The target is DNA polymerase III subunit chi from Aquabacterium sp.

Target sequence: MNVIFHFNVPDKLGYALRLARKVHAGGHRAMIVGADADLDKLNRWLWEQDPNDFVPHVRVPRSGAVAPRLLPTPLWLGEAPAEAGCGLLLNLGDDMPTPLDRVARVNELVSTDPEDRSRARARWRRYEELGWSIQRHEVPS

Starting minibinder sequence: MKKLKLYWLIVRVEITDKDGNKEVTDIEYPILAPDKKEAREVAKELEKEFLKHLERAAKRAKEKTGESKTVKVRVYLKGDEEKQ

Every structure and every statement about binding below comes from a computed prediction of the interface, not from a measurement.

## Candidate 1: H53Q

With H53Q, predicted binding is essentially unchanged. Histidine at this position in the binder's first helix rests against target W47, and glutamine does the same, suggesting that the contact does not require a ring. The starting design remains the running best.

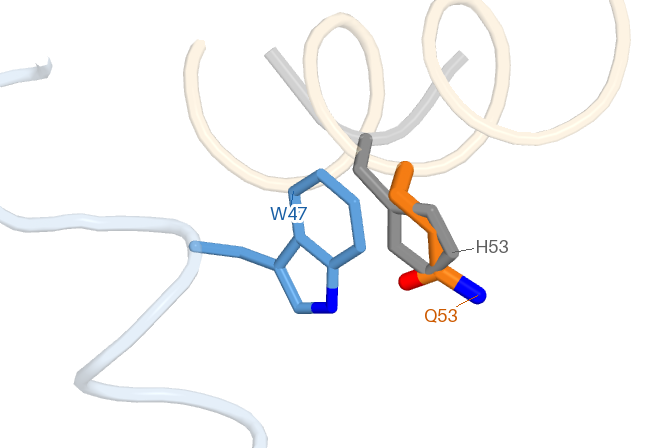
H53Q beside target W47, with the old side chain gray, the new one orange and target residues blue, as in all the close-ups. These views use one predicted model apiece and draw its polar contacts as dashes; the text counts only contacts that most of the models share.

## Candidate 2: V13A+E23K+E28I+I31Q

V13A+E23K+E28I+I31Q is predicted to diminish binding greatly. Binder V13, in the first strand, lies against target P51, while the other three positions, in the second strand, only graze the target. Alanine may leave P51 less covered, but the candidate cannot be placed reliably on the target, and no single mutation can be blamed.

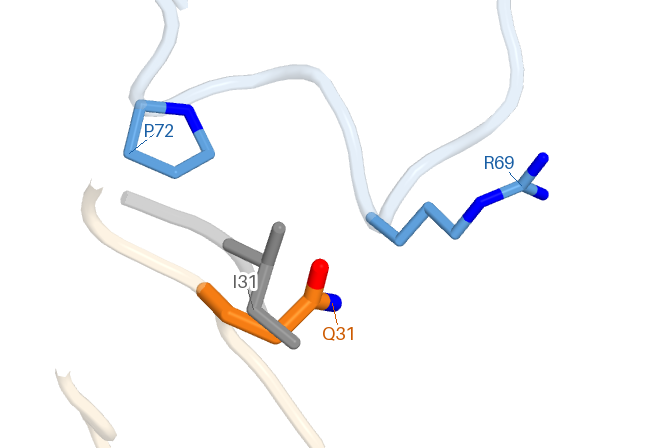
I31Q with target R69 and P72.

## Candidate 3: P30M

Predicted binding is far weaker with P30M. Binder P30, in the second strand, nestles against target P56 and P72. Methionine yields no dependable model of the complex; a plausible reading is that a long, flexible chain cannot replace proline's compact ring and constrained backbone.

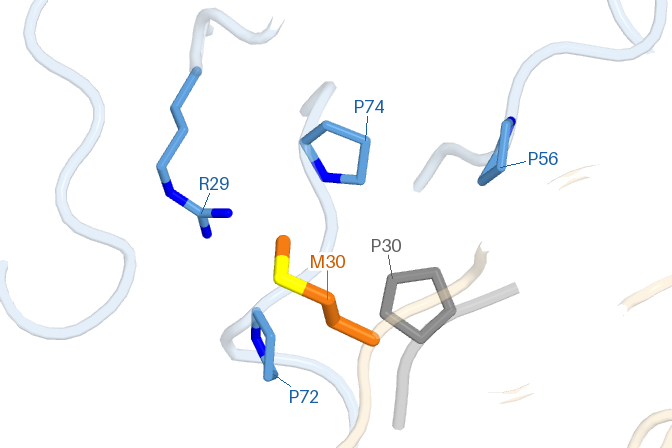
P30M among target R29, P56, P72 and P74.

## Candidate 4: L6V+P30T+I31L+L32E

The predicted effect of L6V+P30T+I31L+L32E is strongly negative. All four original residues touch target P72, though binder I31 does so only faintly. Binder L32 also contacts target L71 and R69 and forms a backbone hydrogen bond with the latter. The new arrangement is uncertain, but losing the proline and adding charge to a largely nonpolar patch are both possible causes.

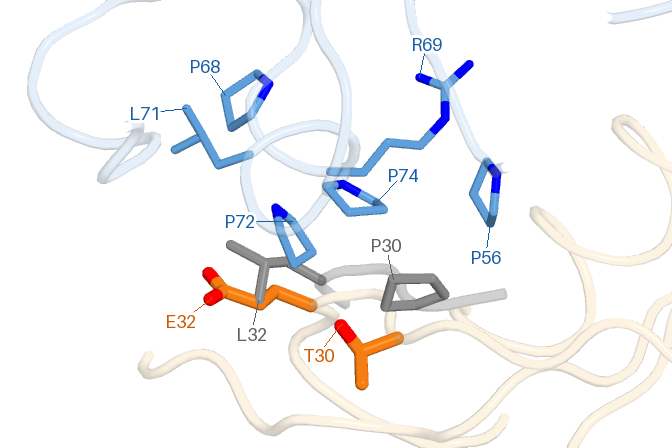
L32E and P30T with target P56, R69, L71 and P72.

## Candidate 5: E23R+T25E+P30K+L54I

The candidate carrying E23R+T25E+P30K+L54I is predicted to bind much more weakly. In the running best, binder T25 touches target P51 and hydrogen-bonds to target N52, while binder E23 and L54 sit at the margin of the interface. No trustworthy complex emerges. Replacing P30 may be enough to explain this, although the mutations are not separated.

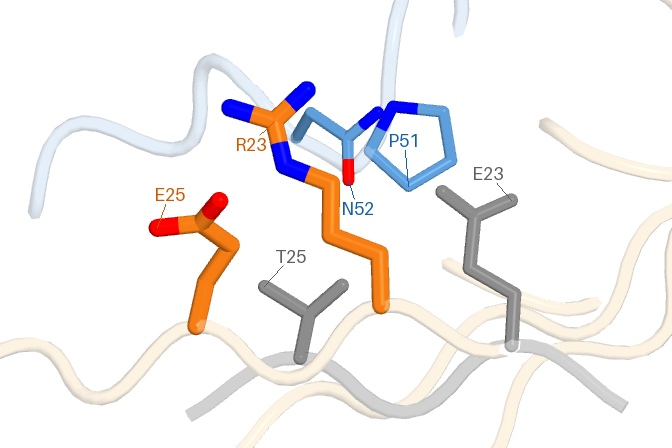
T25E and E23R near target P51 and N52.

## Candidate 6: I31K

I31K sharply reduces predicted binding. The binder's isoleucine only brushes target R69 and P72, but lysine brings a positive charge close to that arginine. Repulsion is a likely cost of this particular substitution: a position that makes little contact can still do harm.

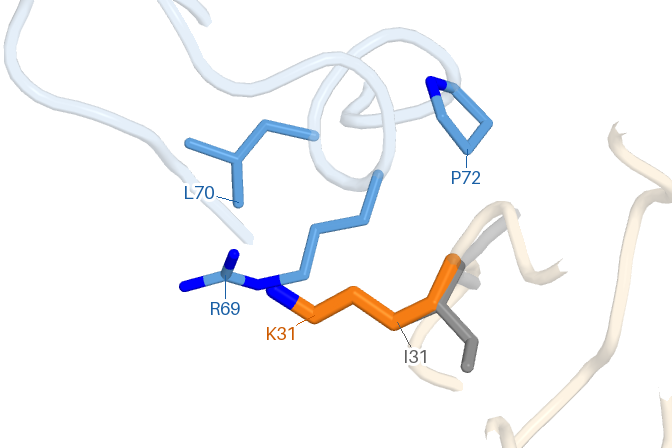
I31K with target R69, L70 and P72.

## Candidate 7: L6V+I15L+L32I+L54Y

Predicted binding is weaker with L6V+I15L+L32I+L54Y. The shorter valine at binder position 6 scarcely reaches target P72, and binder I32 keeps the backbone bond to target R69 but loses target L71. Binder L15 still meets target P51, and Y54 now leans on target W47 and P51. The losses around L71 and P72 may outweigh that added packing.

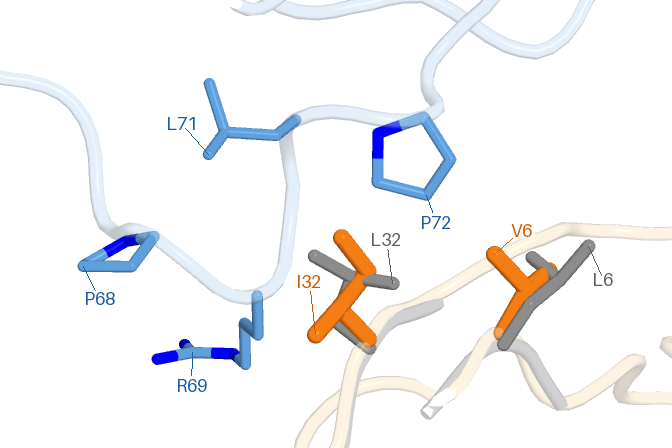
L32I and L6V with target P68, R69, L71 and P72.

## Candidate 8: E55G

E55G is predicted to boost binding. Neither residue at this first-helix position holds a steady contact with the target, so the effect appears indirect. Binder L54 and V71 come against target P51, and binder I15 against target N52, while binder T25 loses its contact with P51 and its hydrogen bond to N52. Glycine may let the helix settle differently. This candidate becomes the running best.

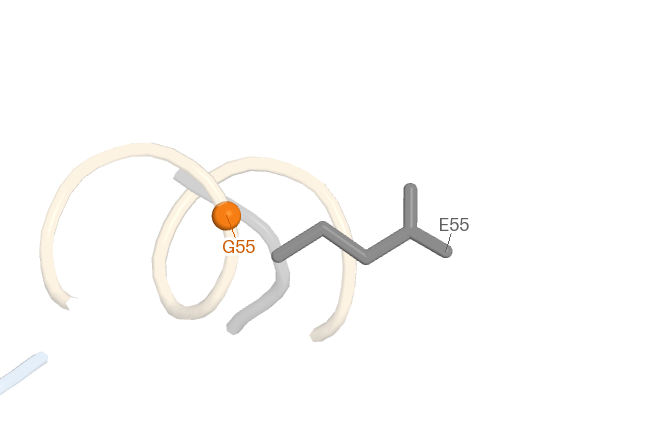
E55G, with no target residue close enough to draw.

## Candidate 9: E45G

Adding E45G makes little difference to predicted binding. In the running best, this helix glutamate only skims target R69, and glycine makes no lasting contact, so there seems little to lose. The mutation is not kept.

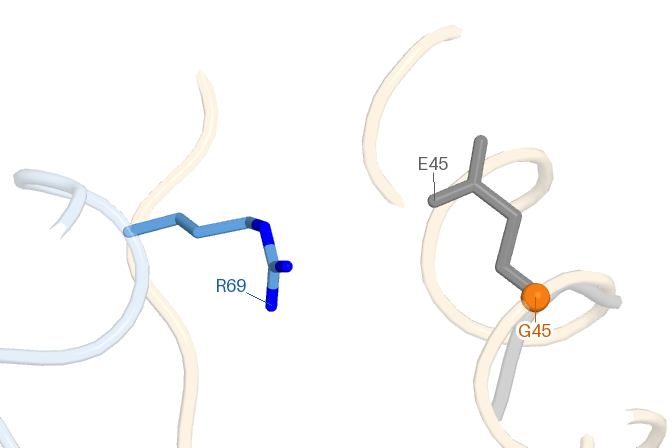
E45G near target R69.

## Candidate 10: T25A

The predicted effect of T25A is negative. Threonine in the binder's second strand contacts target N52, whereas alanine touches both P51 and N52. Binder E45 gains a salt bridge to target R69 and binder R60 meets target R44, but the contacts that binder I15, L54 and V71 gained with E55G disappear, which may account for the decline.

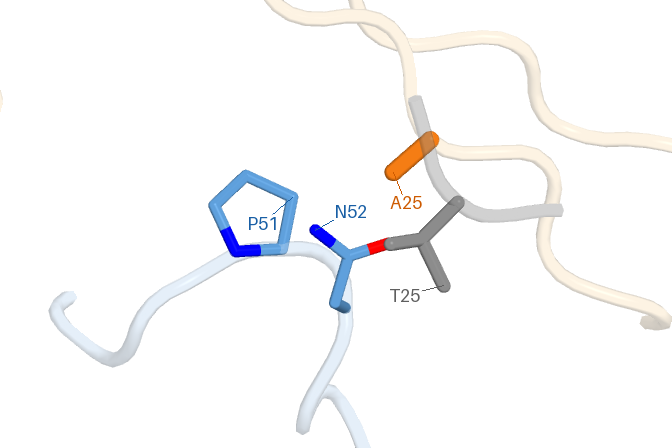
T25A beside target P51 and N52.

## Candidate 11: Y29H+I31Y+E45Q+H53N

With Y29H+I31Y+E45Q+H53N, predicted binding is greatly reduced. Binder Y29 covers target F54 and P56, and binder H53 meets target W47; the other two positions are peripheral. A smaller, more polar histidine at 29 may suit its nonpolar neighbours poorly, but the model is too uncertain to show the new contacts.

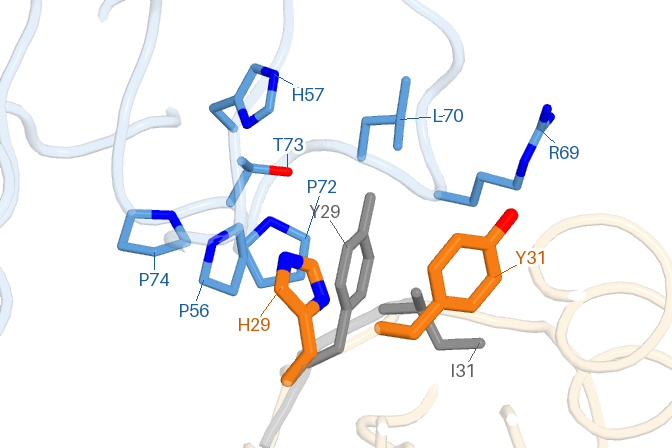
Y29H and I31Y with target P56, H57, R69 and P72.

## Candidate 12: L4I

The L4I candidate is predicted to bind far more weakly. Leucine in this binder loop grazes target P68, and isoleucine has no steady partner. Elsewhere, binder P30 loses its packing with target P56, E49 with target W47, and I15 with target N52, although hydrogen bonds to N52 and a salt bridge to target R69 appear. The local contacts do not explain so large an effect.

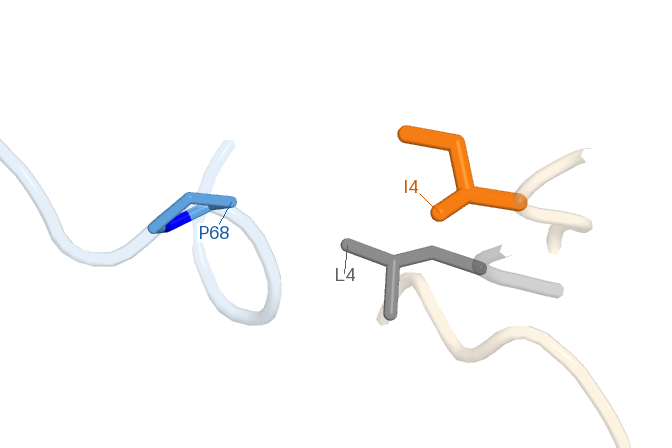
L4I near target P68.

## Candidate 13: V11A+E23N+T25A+E49A

Predicted binding is stronger with V11A+E23N+T25A+E49A. Where binder E23 hardly reaches target N52, N23 hydrogen-bonds to both target D50 and N52. A neutral amide can donate a hydrogen bond to an aspartate that glutamate would repel, making E23N a plausible contributor, though it is not tested alone.

Binder position 11 stays out of contact, and A49 retains the packing against target W47. Binder A25 touches target P51 and N52, and the contacts lost with T25A alone are lost again. Since that mutation is unfavorable by itself, its companions appear to compensate. All four join E55G in the running best.

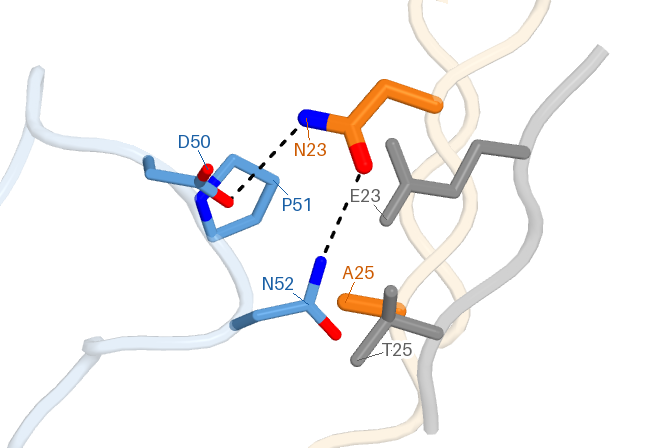
E23N and T25A with target D50, P51 and N52.

## Candidate 14: L6F+N23L+E45G+F50Y

L6F+N23L+E45G+F50Y is predicted to diminish binding severely, and no reliable complex results. Leucine cannot make the side-chain hydrogen bonds of binder N23, and glycine removes the salt bridge that binder E45 now forms with target R69. The other mutations enlarge binder L6, beside target P72, and add a hydroxyl to binder F50, against target W47 and F54. Any of these could contribute.

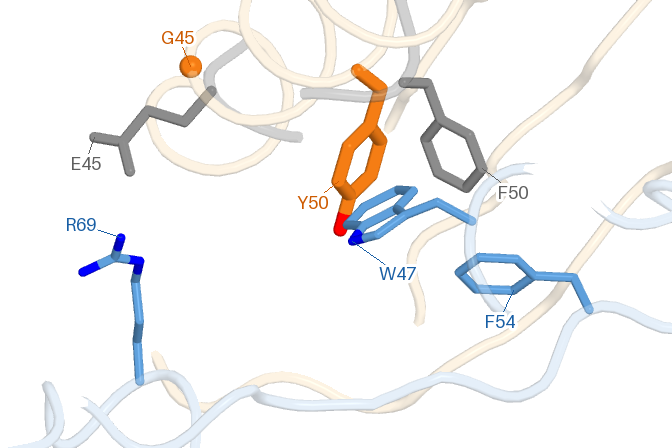
F50Y and E45G with target W47, F54 and R69.

## Candidate 15: L6F+N23F+I27L+R60Q

For L6F+N23F+I27L+R60Q, predicted binding is much weaker. The binder gives up the amide of N23 and the charge that pairs R60 with target E48, though that charge also lies near the positive target R44. Side chains facing target P72, P51 and F54 change shape too. Without a credible placement of the binder, the cause remains unresolved.

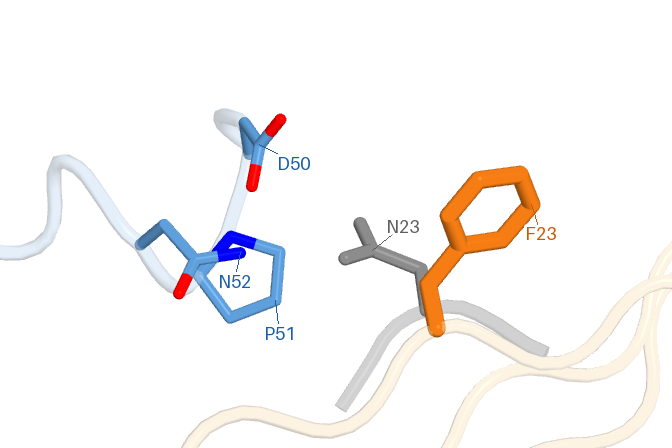
N23F with target D50, P51 and N52.

## Candidate 16: Y29F+I31A+A49G+H53F

Y29F+I31A+A49G+H53F has a large negative predicted effect. Binder A49 and H53 both contact target W47, binder Y29 lies over target F54 and P56, and binder I31 is marginal. The new contacts cannot be modelled with confidence. Glycine might loosen the helix, or the tyrosine hydroxyl might matter, but neither idea is tested separately.

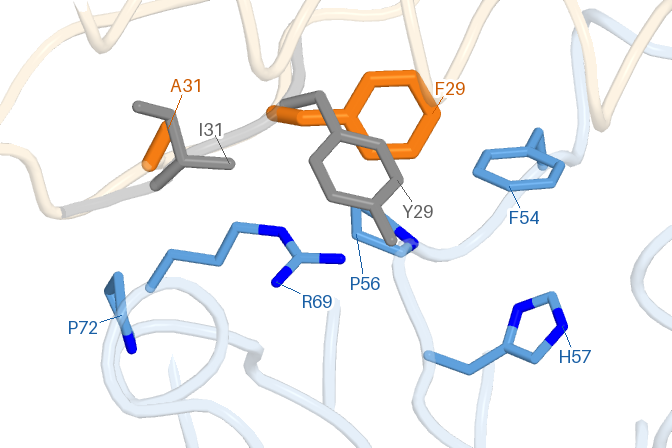
Y29F and I31A with target F54, P56, R69 and P72.

## Candidate 17: P30W

With P30W, the binder is predicted to bind much more weakly. Tryptophan replaces the small ring seated against target P56 and P72, and no convincing complex forms. As with methionine, a hydrophobic replacement is not enough, which supports the inference that proline's shape and backbone geometry matter here.

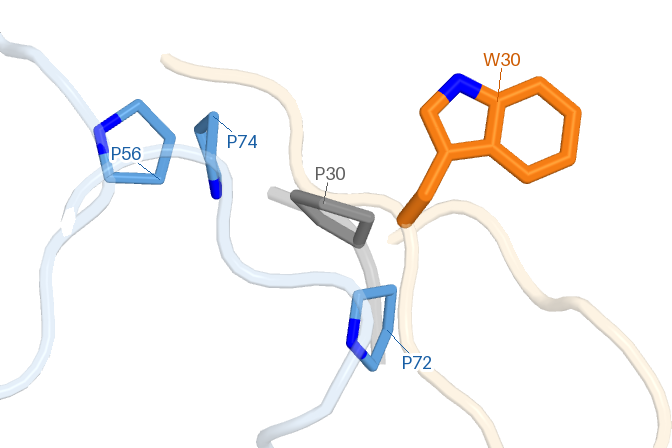
P30W with target P56, P72 and P74.

## Candidate 18: K48A

K48A leaves predicted binding about where it stands. Neither lysine nor alanine at this binder helix position engages the target steadily, and the running best is retained.

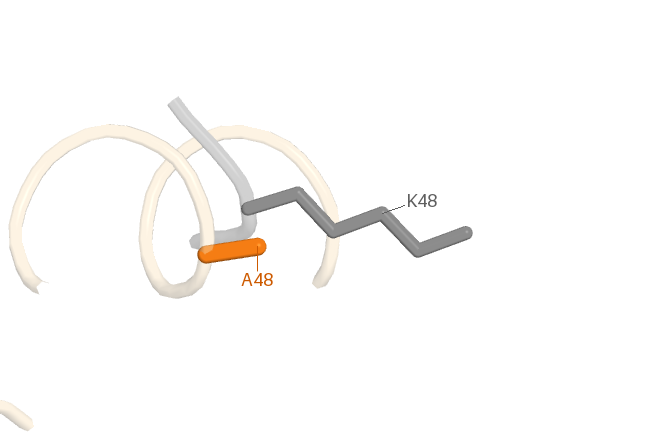
K48A, with no target residue within drawing range.

## Candidate 19: K52F

The predicted effect of K52F is roughly neutral. This binder helix position has no persistent target contact before or after, so the aromatic ring apparently finds nothing to cover. The mutation is not carried forward.

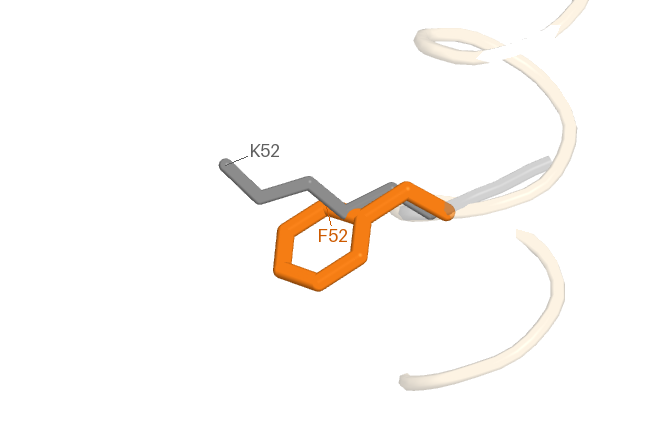
K52F, with no target residue near enough to show.

## The resulting design

The overall best is candidate 13, which differs from the start by V11A+E23N+T25A+E49A+E55G. It is predicted to bind far more tightly than the starting design, and its interface is modelled with confidence.

Final sequence: MKKLKLYWLIARVEITDKDGNKNVADIEYPILAPDKKEAREVAKELEKAFLKHLGRAAKRAKEKTGESKTVKVRVYLKGDEEKQ

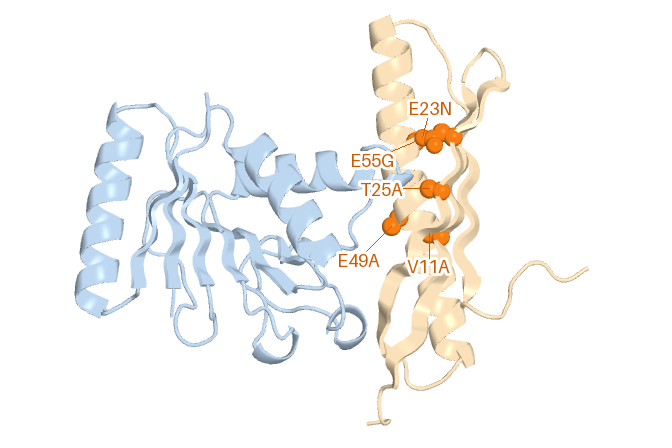
The whole final complex, with the target pale blue, the binder pale orange and side chains that differ from the start as orange spheres.

## What the target wants

The predictions favor a binder that lays closely fitted nonpolar side chains over the target's prolines and aromatic rings. Binder P30 meets target P56 and P72, with leucines at binder positions 6 and 32 completing the cover of P72 and the backbone at 32 bonding to target R69. Binder V13, I15, A25 and I27 surround target P51. Aromatic binder residues Y29 and F50 lie against target F54, and F50 shares target W47 with binder A49 and H53, where glutamine also serves.

Polar partners border this patch in the favored design: a neutral amide at binder position 23 for target D50 and N52, glutamate at 45 for target R69, and arginine at 60 for target E48. Their individual contributions are uncertain. Glycine at binder position 55 is favored despite making no steady contact.

The predictions argue most clearly against replacing binder P30, placing a positive charge at position 31 beside target R69, and exchanging binder L4 for isoleucine. They also disfavor T25A on its own and, more tentatively, shortening or reshaping the leucines at 6 and 32.